The target was a DUF1830 domain-containing protein from Cyanophyceae.

Target sequence: MGLKCDFQPRQIVCLEHQNTSLYAEVIQVVESRQVCWVRPILLLEYPQGDRTFLAEPLSYDLRPTVDLLWSCALFRPALDTEILPYLTDLFATPQQESNSLAREQLNKFIVQLWQAQNSET

Starting binder sequence: SSWEDFFEALMRNGSAERKEEIEQALEYVIDKIEEEQKKQGLLPSGNLVFVIDRETLIRLLKEFFEMRKKEEEEQQ

Computed backbone of the complex, before any changes:
Amino acid sequence: MGLKCDFQPRQIVCLEHQNTSLYAEVIQVVESRQVCWVRPILLLEYPQGDRTFLAEPLSYDLRPTVDLLWSCALFRPALDTEILPYLTDLFATPQQESNSLAREQLNKFIVQLWQAQNSET
Amino acid sequence: SSWEDFFEALMRNGSAERKEEIEQALEYVIDKIEEEQKKQGLLPSGNLVFVIDRETLIRLLKEFFEMRKKEEEEQQ
């Protein structure tokens, strides 16, 4: 009925939690469920919460991992330029069917989000 | 697989005429995943939905479209 999710296919979105930012591409929106199907691109982890441009985050290529069917409300729009500095490393690294390190970091991020939600009354 | 490439192209570049059909297919996928997670008692929160491997996603999408094709044939 009301629209909470204005995302469009091909749009880049970001989910931020604590020191970590998940960037993904929207594949489709399920408006009836307020869910977006996104394909992860990049996970950026900022040590010690330093999100300034002076500190380089750790970056993980999520492209070969999994898809997410996730509530639109958790995401914000992102500019392509937010991930542009990391695209060179992404293109220089062969995309593999399974990337256990990147998948482990994604799973860790998801668990942290889930725990934060479940700790509320 | 070629199904993954087909659905990805369809979902990203699909016309307005097919958008309702695509949304229905994804609703089927969500319903199936929610049913399985409820059986396992894994979801205490309504805001997190699903991490899904692409093979499972493609299989469920294929299942939906095959069911609709069969239903249309039986109506004739």
């Amino acid at each position: 009925m009301g629209l909470k999710c204005d995302f469009q296919p091909r749009q880049i979105v970001c989910l931020e939690h604590q020191n970590t930012s998940l960037y993904a591409e929207v594949i489709q929106v399920v408006e009836s469920r307020q869910v977006c199907w996104v394909r992860p691109i990049l996970l950026l982890e900022y040590p010690q919460g330093d999100r300034t441009f002076l500190a380089e985050p750790l970056s993980y290529d999520l492209r070969p991992t999994v898809d997410l069917l996730w509530s639109c409300a958790l995401f914000r729009p992102a500019l392509d330029t937010e991930i542009l500095p990391y695209l060179t490393d992404l293109f220089a690294t062969p995309q593999q069917e399974s990337n256990s390190l990147a998948r482990e970091q994604l799973n860790k991020f998801i668990v942290q989000l889930w725990q934060a939600q479940n700790s509320e009354t | 697989s070629s199904w993954e490439d087909f659905f990805e192209a369809l979902m990203r570049n699909g016309s307005a005429e097919r958008k309702e059909e695509i949304e229905q297919a994804l609703e089927y996928v969500i319903d199936k995943i929610e049913e399985e997670q409820k059986k396992q008692g894994l979801l205490p929160s309504g805001n997190l939905v699903f991490v899904i491997d692409r093979e499972t996603l493609i299989r469920l999408l294929k299942e939906f479209f095959e069911m609709r094709k069969k239903e249309e044939e039986e109506q004739q």

All structures were computed rather than measured, so every effect on binding described here is a prediction.

## Variant 1

The binder edits Ile52Met and Arg54Ala decreased predicted affinity, and the starting design remained the running best. Arg54, in helix 3, had formed a salt bridge with target Asp67 and hydrogen bonds to the target backbone at Arg63 and Val66, all of which alanine lost. In the binder's strand, Met52 kept its backbone pairing with Asp67 but no longer packed against it or target Leu69. Either loss could have contributed.

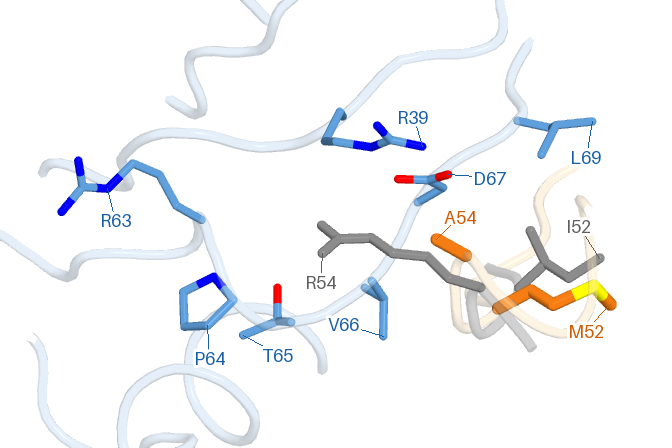
Arg54Ala and Ile52Met near target Arg63, Val66, Asp67 and Leu69, with old side chains in gray, new ones in orange and target residues in blue. Here and below, any dashes link polar atoms that lie close in one sampled model; the description keeps to bonds found in a majority of the models.

## Variant 2

With Leu26Met and Phe50Ile, the design ranked better and became the running best. In helix 2, Met26 still lay against target Val30 and Trp37 but exchanged contact with polar Gln28 for nonpolar Leu69, plausibly a better match for its flexible, hydrophobic chain. Ile50 preserved the strand's backbone hydrogen bond and packing with target Leu69. Neither edit was tested alone.

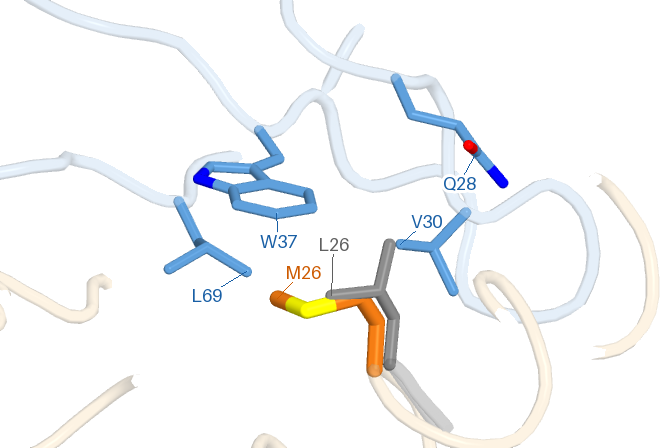
Leu26Met among target Gln28, Val30, Trp37 and Leu69.

## Variant 3

Val49Pro, Val51Leu and Ile58Tyr strengthened the modelled interaction and were all carried forward. Pro49, in the loop before the strand, added target Ile110 to the existing contacts with Trp70 and Trp114. The longer Leu51 reached target Leu68 and Leu106 as well as Val66 and Ile110. In helix 3, Tyr58 hydrogen-bonded to target Arg39, where isoleucine had made no lasting contact. Fuller coverage of the hydrophobic surface and the new polar bond may both have helped.

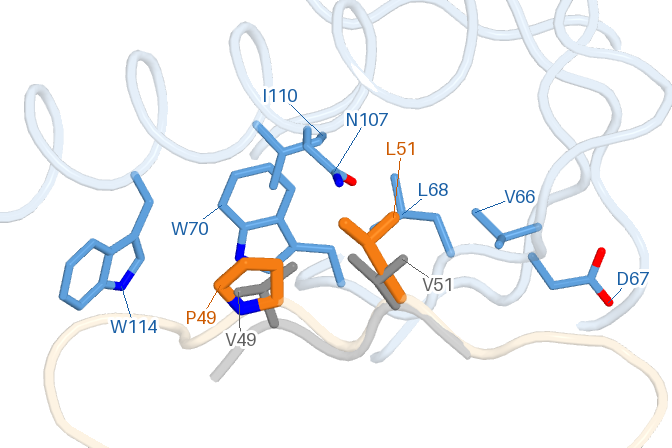
Val51Leu and Val49Pro beside target Val66, Leu68, Trp70, Ile110 and Trp114.

## Variant 4

The loop edits Leu43Pro and Leu48Ser left predicted affinity about the same and were not kept. Binder position 43 had no persistent contact with the target in either form. Ser48 only grazed target Trp114, against which leucine had packed, suggesting that this packing contributed little.

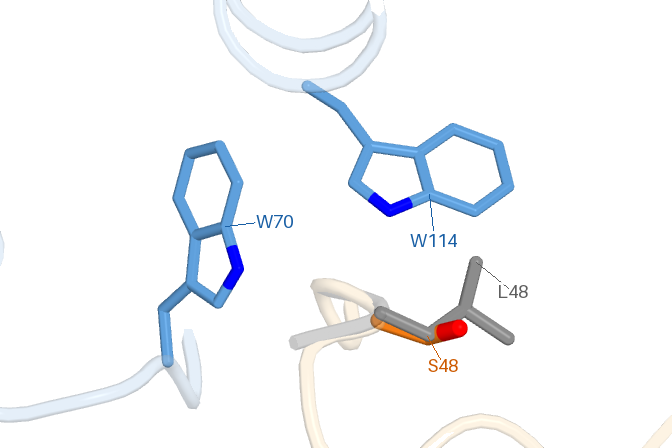
Leu48Ser beside target Trp70 and Trp114.

## Variant 5

Glu8Arg, Pro49Ile and Ile50Leu produced a far poorer predicted binder than the running best. Reversing the charge at position 8, in helix 1, removed a salt bridge with target Arg39. Ile49 lost target Ile110, while nearby binder residues Asn47 and Leu48 lost their respective backbone hydrogen bond to target Trp70 and packing with Trp114. Leu50 retained isoleucine's contacts, making the broken bridge and disturbed loop the likelier causes.

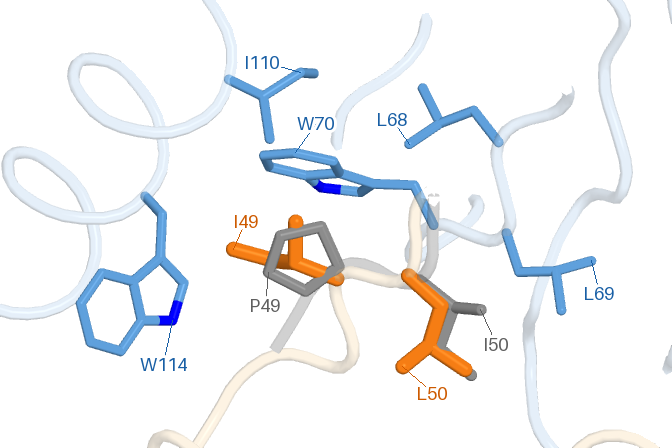
Pro49Ile and Ile50Leu near target Leu69, Trp70, Ile110 and Trp114.

## Variant 6

A variant carrying Ile22Val, Ser45Gln and Asp53Tyr ranked about level with the running best, which was retained. Val22 maintained the helix 2 contact with target Gln28, and loop residue Gln45 stayed at the fringe of the interface. Tyr53, just after the strand, gained packing against target Val66 and a hydrogen bond to Arg103, but these additions brought no evident net benefit.

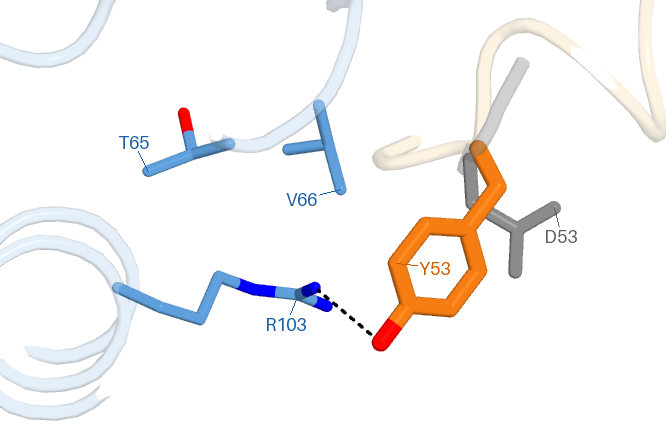
Asp53Tyr with target Thr65, Val66 and Arg103.

## Variant 7

After Met26Thr, Glu27Ala and Asp53Thr, the modelled interaction was essentially unchanged, and the edits were dropped. Thr26 kept target Val30 but no longer reached Trp37 or Leu69. Ala27 gave up a hydrogen bond to target Ser32, and position 53 remained peripheral. Methionine's wider reach therefore appeared dispensable, at least in this combination.

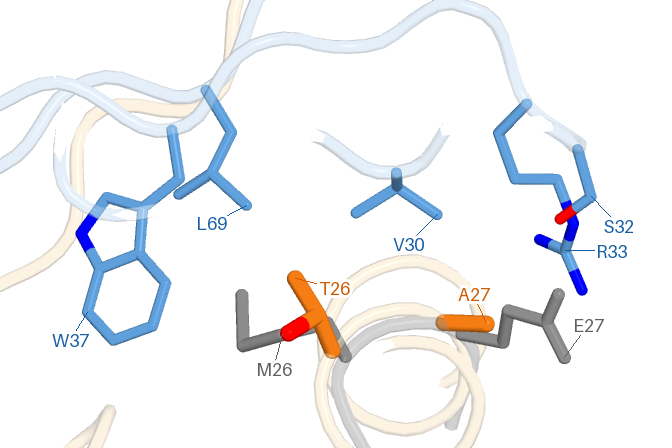
Met26Thr and Glu27Ala near target Val30, Ser32, Arg33, Trp37 and Leu69.

## Variant 8

Predicted affinity decreased with Asp31Leu, Pro49Asp and Asp53Asn, so the running best stood. Leu31 removed a helix 2 salt bridge to target Arg33, although binder Glu27 formed one instead. Asp49 kept target Trp70 but lost Ile110 and Trp114, consistent with a carboxylate being poorly suited to that nonpolar surface. Asn53, like aspartate, scarcely met the target.

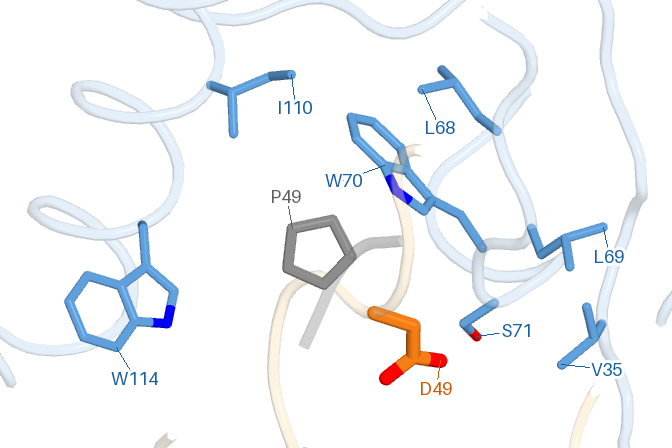
Pro49Asp beside target Trp70, Ile110 and Trp114.

## Variant 9

Ser45Gln, Leu48Lys and Leu57Val gave a comparable predicted binder and were not adopted. In the loop, Gln45 came to rest against target Trp114, and Lys48 preserved leucine's contact with that residue, presumably through its aliphatic stem. The smaller Val57 in helix 3 still met target Trp37, now joined by binder Leu61.

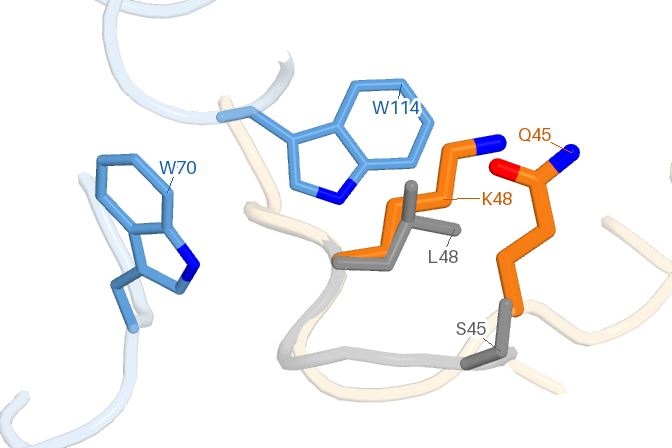
Leu48Lys and Ser45Gln with target Trp70 and Trp114.

## Variant 10

The combination of Ile22Tyr, Ile30Tyr and Leu51Phe ranked worse and was discarded. Tyr22 added packing with target Val29 and Val30 and a hydrogen bond to the Val29 backbone, Tyr30 lost target Val30, and Phe51 added target Asn107. Meanwhile, binder Met11 and Met26 lost target Trp37, and binder Asp31 lost its bridge to Arg33. The bulky rings may have made their new contacts at the expense of the surrounding fit.

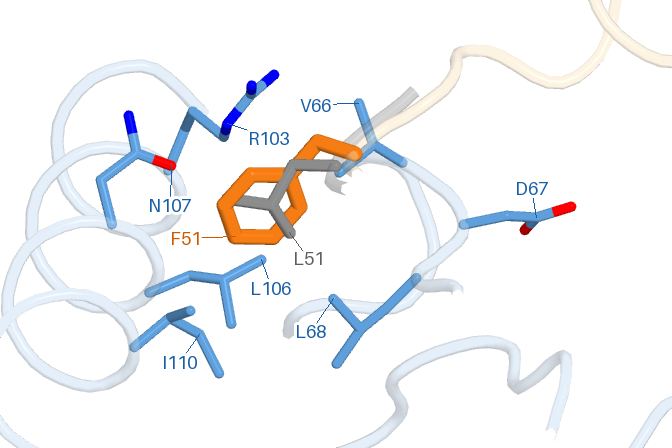
Leu51Phe among target Val66, Leu68, Leu106, Asn107 and Ile110.

## Variant 11

Met11Val, Glu23Lys and Glu27Ala increased predicted affinity, giving a new running best. In helix 1, Val11 added target Gln28 to its contacts with Ile27 and Trp37. In helix 2, Lys23 traded glutamate's packing and hydrogen bonds to the target backbone for a salt bridge with target Glu31. Ala27 lost the bond to target Ser32 but stayed against Arg33. Elsewhere, binder Lys19 gained a backbone hydrogen bond to Gln28. Replacing an acid with a base beside Glu31 plausibly helped, although that edit was not isolated.

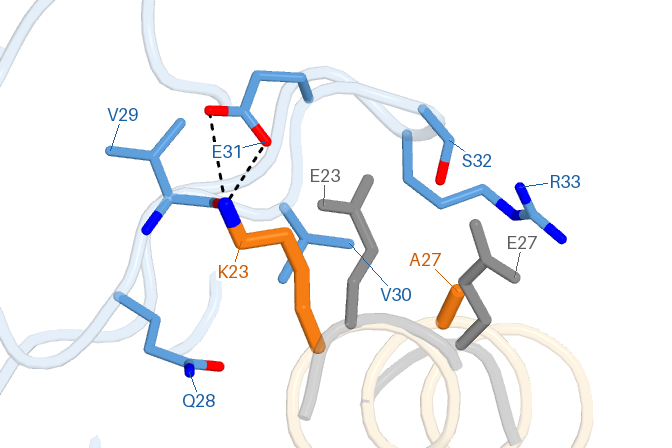
Glu23Lys and Glu27Ala beside target Val30, Glu31, Ser32 and Arg33.

## Variant 12

With Met26Val, Leu51Trp and Arg54Asp, the modelled interaction became much weaker, and none was kept. Asp54 placed a negative charge near target Asp67, where arginine had supplied a salt bridge, and lost the bond to the backbone of target Arg63. Val26 lost target Leu69, whereas Trp51 added target Asp67 and Leu106. Charge repulsion was a likely contributor, though the large indole may also have fitted poorly.

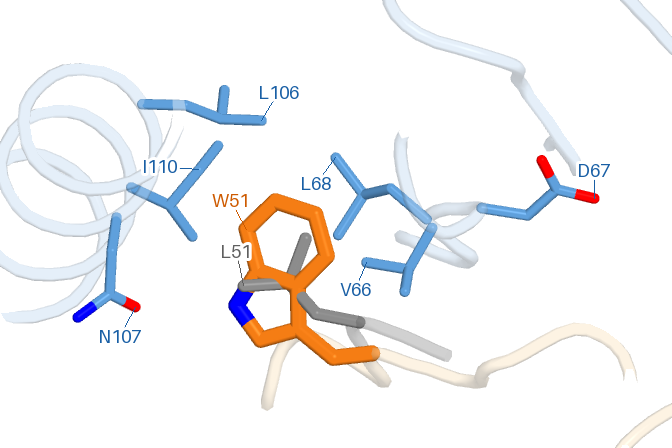
Leu51Trp among target Val66, Asp67, Leu68, Leu106 and Ile110.

## Variant 13

Ile22Met, Leu48Arg and Ile50Glu made a poorer predicted binder, leaving the running best in place. Met22 shifted from target Gln28 to Trp37, and Arg48 still lay against target Trp114. Glu50 kept its backbone pairing with target Leu69 but lost the packing that phenylalanine, isoleucine and leucine had all provided. This suggested that the strand benefited from a hydrophobic side chain here.

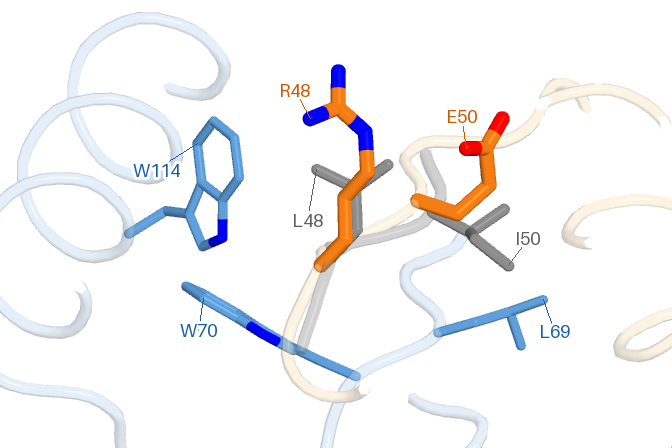
Ile50Glu and Leu48Arg near target Leu69, Trp70 and Trp114.

## Variant 14

The design bearing Arg12Leu, Lys19Arg and Tyr58Trp ranked worse than the running best. In helix 1, Leu12 removed a like-charge approach to target Arg39 and packed against Arg10 and Ile27, but forfeited the salt bridge to target Glu25. Arg19 lost the backbone hydrogen bond to target Gln28. Trp58 retained neither tyrosine's bond to Arg39 nor its packing with target Trp37. The lost interactions probably outweighed the gains.

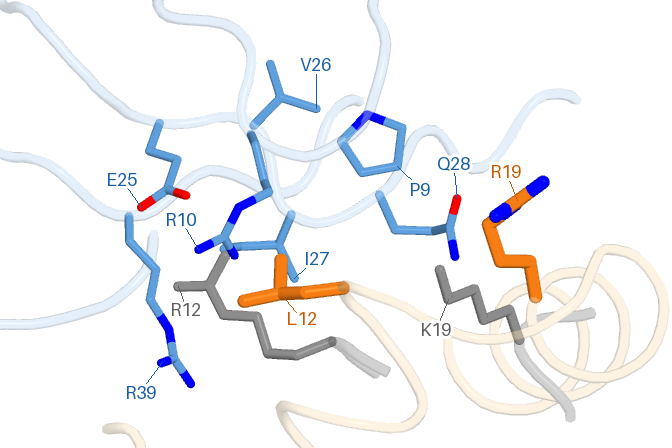
Arg12Leu and Lys19Arg near target Arg10, Glu25, Ile27, Gln28 and Arg39.

## Variant 15

Lys19Phe and Leu51Pro sharply decreased predicted affinity and were not carried forward. Phe19 replaced the hydrogen bond to target Gln28 with packing. Pro51 largely withdrew from target Val66, Leu68 and Ile110, while binder Pro49 and Ile50 lost packing with target Trp114 and Leu69, respectively. Proline has little reach and restricts the backbone, so it may have distorted the strand as well as vacating the hydrophobic site.

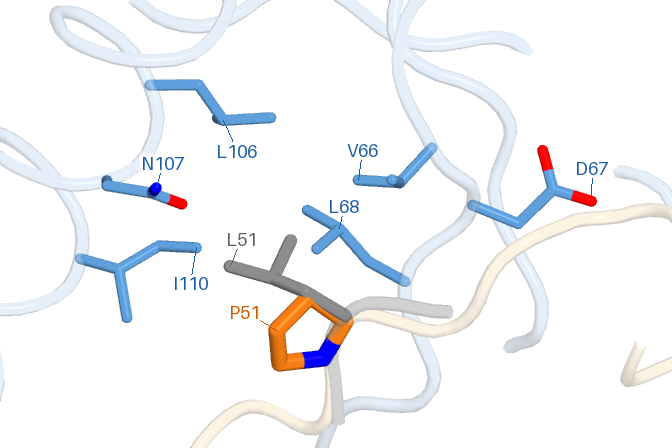
Leu51Pro with target Val66, Asp67, Leu68 and Ile110.

## Variant 16

Leu48Ser and Arg68Lys made no appreciable difference to the ranking, and the running best was unchanged. This time Ser48 maintained contact with target Trp114, while binder position 68, in helix 3, had no stable target contact before or after. Position 48 again appeared tolerant of a small polar residue.

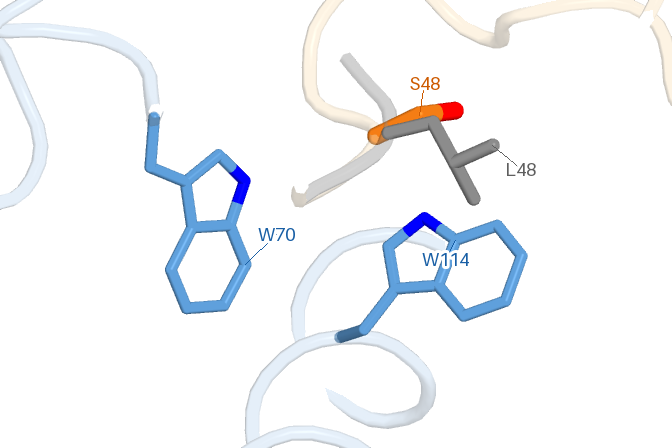
Leu48Ser next to target Trp70 and Trp114.

## Variant 17

Val11Ile together with Pro49Arg weakened the modelled interaction, and both were dropped. Ile11 lost target Gln28 but kept Ile27 and Trp37. Arg49 contacted the same target residues as proline, yet binder Asn47 lost its backbone hydrogen bond to target Trp70 and Leu48 left target Trp114. The same losses had accompanied Pro49Ile, suggesting that proline helped to shape the loop.

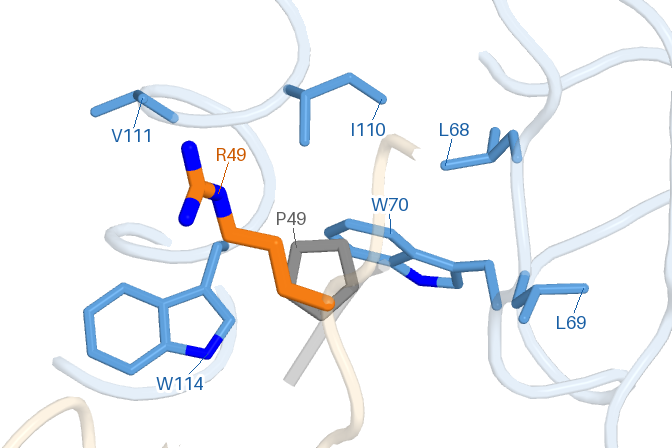
Pro49Arg beside target Trp70, Ile110 and Trp114.

## Variant 18

Predicted affinity held roughly steady with Lys19Ile, Gln24Glu and Gln37Met, all in helix 2, and none was adopted. Positions 24 and 37 made no sustained contact with the target. Ile19 packed against target Gln28 instead of hydrogen-bonding to it, and binder Val11 and Ile22 lost their contacts with that residue. The exact arrangement around Gln28 thus seemed to matter little.

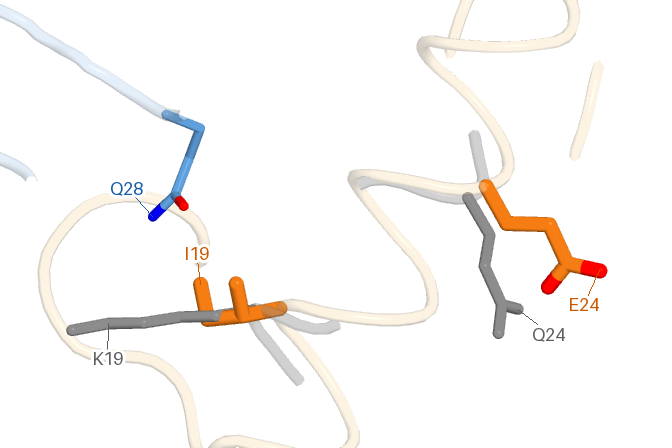
Lys19Ile and Gln24Glu with target Gln28.

## Variant 19

Lys19Ile, Met26His and Arg54Ile yielded a design that ranked far worse than the running best. Ile19 lost its hold on the target, and His26 exchanged target Val30 and Leu69 for Gln28. Ile54 packed against target Val66 and Asp67 but could supply neither the salt bridge to Asp67 nor the hydrogen bond to the Arg63 backbone. Because Lys19Ile had been tolerated in variant 18, the edits at 54 and 26 were the more probable causes.

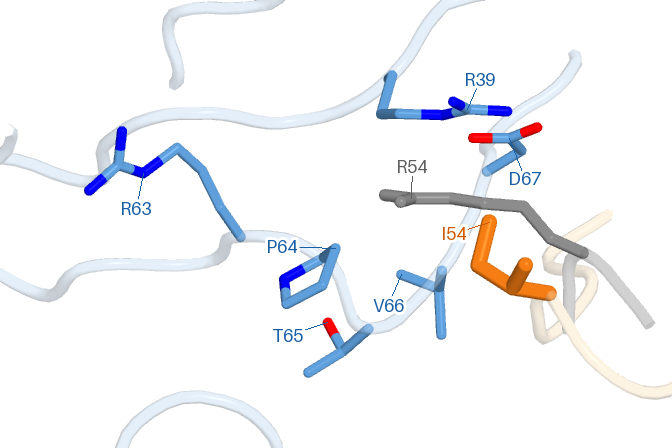
Arg54Ile near target Arg39, Arg63, Val66 and Asp67.

## Final design and interface preferences

The overall best was variant 11, which ranked far better than the starting design and had a confidently predicted interface. It carried Met11Val, Glu23Lys, Leu26Met, Glu27Ala, Val49Pro, Phe50Ile, Val51Leu and Ile58Tyr.

Final binder sequence: SSWEDFFEALVRNGSAERKEEIKQAMAYVIDKIEEEQKKQGLLPSGNLPILIDRETLYRLLKEFFEMRKKEEEEQQ

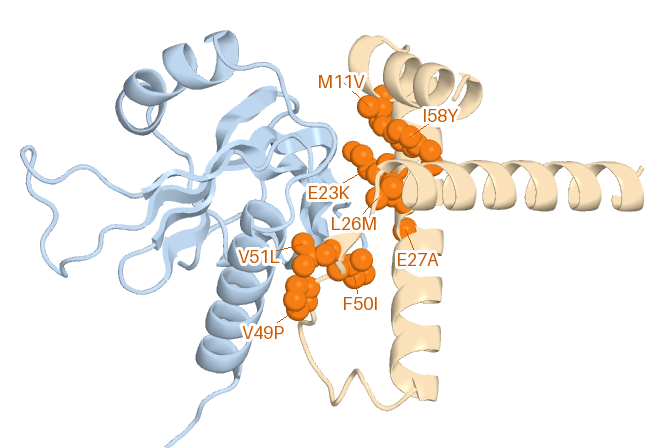
The whole final complex, with the target in pale blue, the binder in pale orange and side chains that differ from the start as orange spheres.

Because edits always came in groups, preferences at single positions remained inferences. The predictions favored a short binder strand paired through the backbones of residues 50 and 52 with target Leu69 and Asp67. They favored hydrophobic side chains along it, including leucine at 51 against target Val66, Leu68 and Ile110, preceded by proline at 49 against target Trp70, Ile110 and Trp114. On the binder's helices, largely nonpolar residues at 11, 26, 30 and 57 covered the target surface around Val30 and Trp37, and tyrosine at 58 combined packing with a hydrogen bond to target Arg39.

Around this core, the predictions favored complementary charges, most consistently binder Arg54 opposite target Asp67, since every variant that replaced it ranked worse. Binder Glu8, Arg12, Lys23 and Asp31 paired with target Arg39, Glu25, Glu31 and Arg33, respectively, whereas binder loop positions 45, 48 and 53 tolerated varied side chains. The changes to avoid, by these predictions, were breaking those charge pairs, replacing Pro49, putting an acid at 50, and placing proline or a large aromatic residue at 51.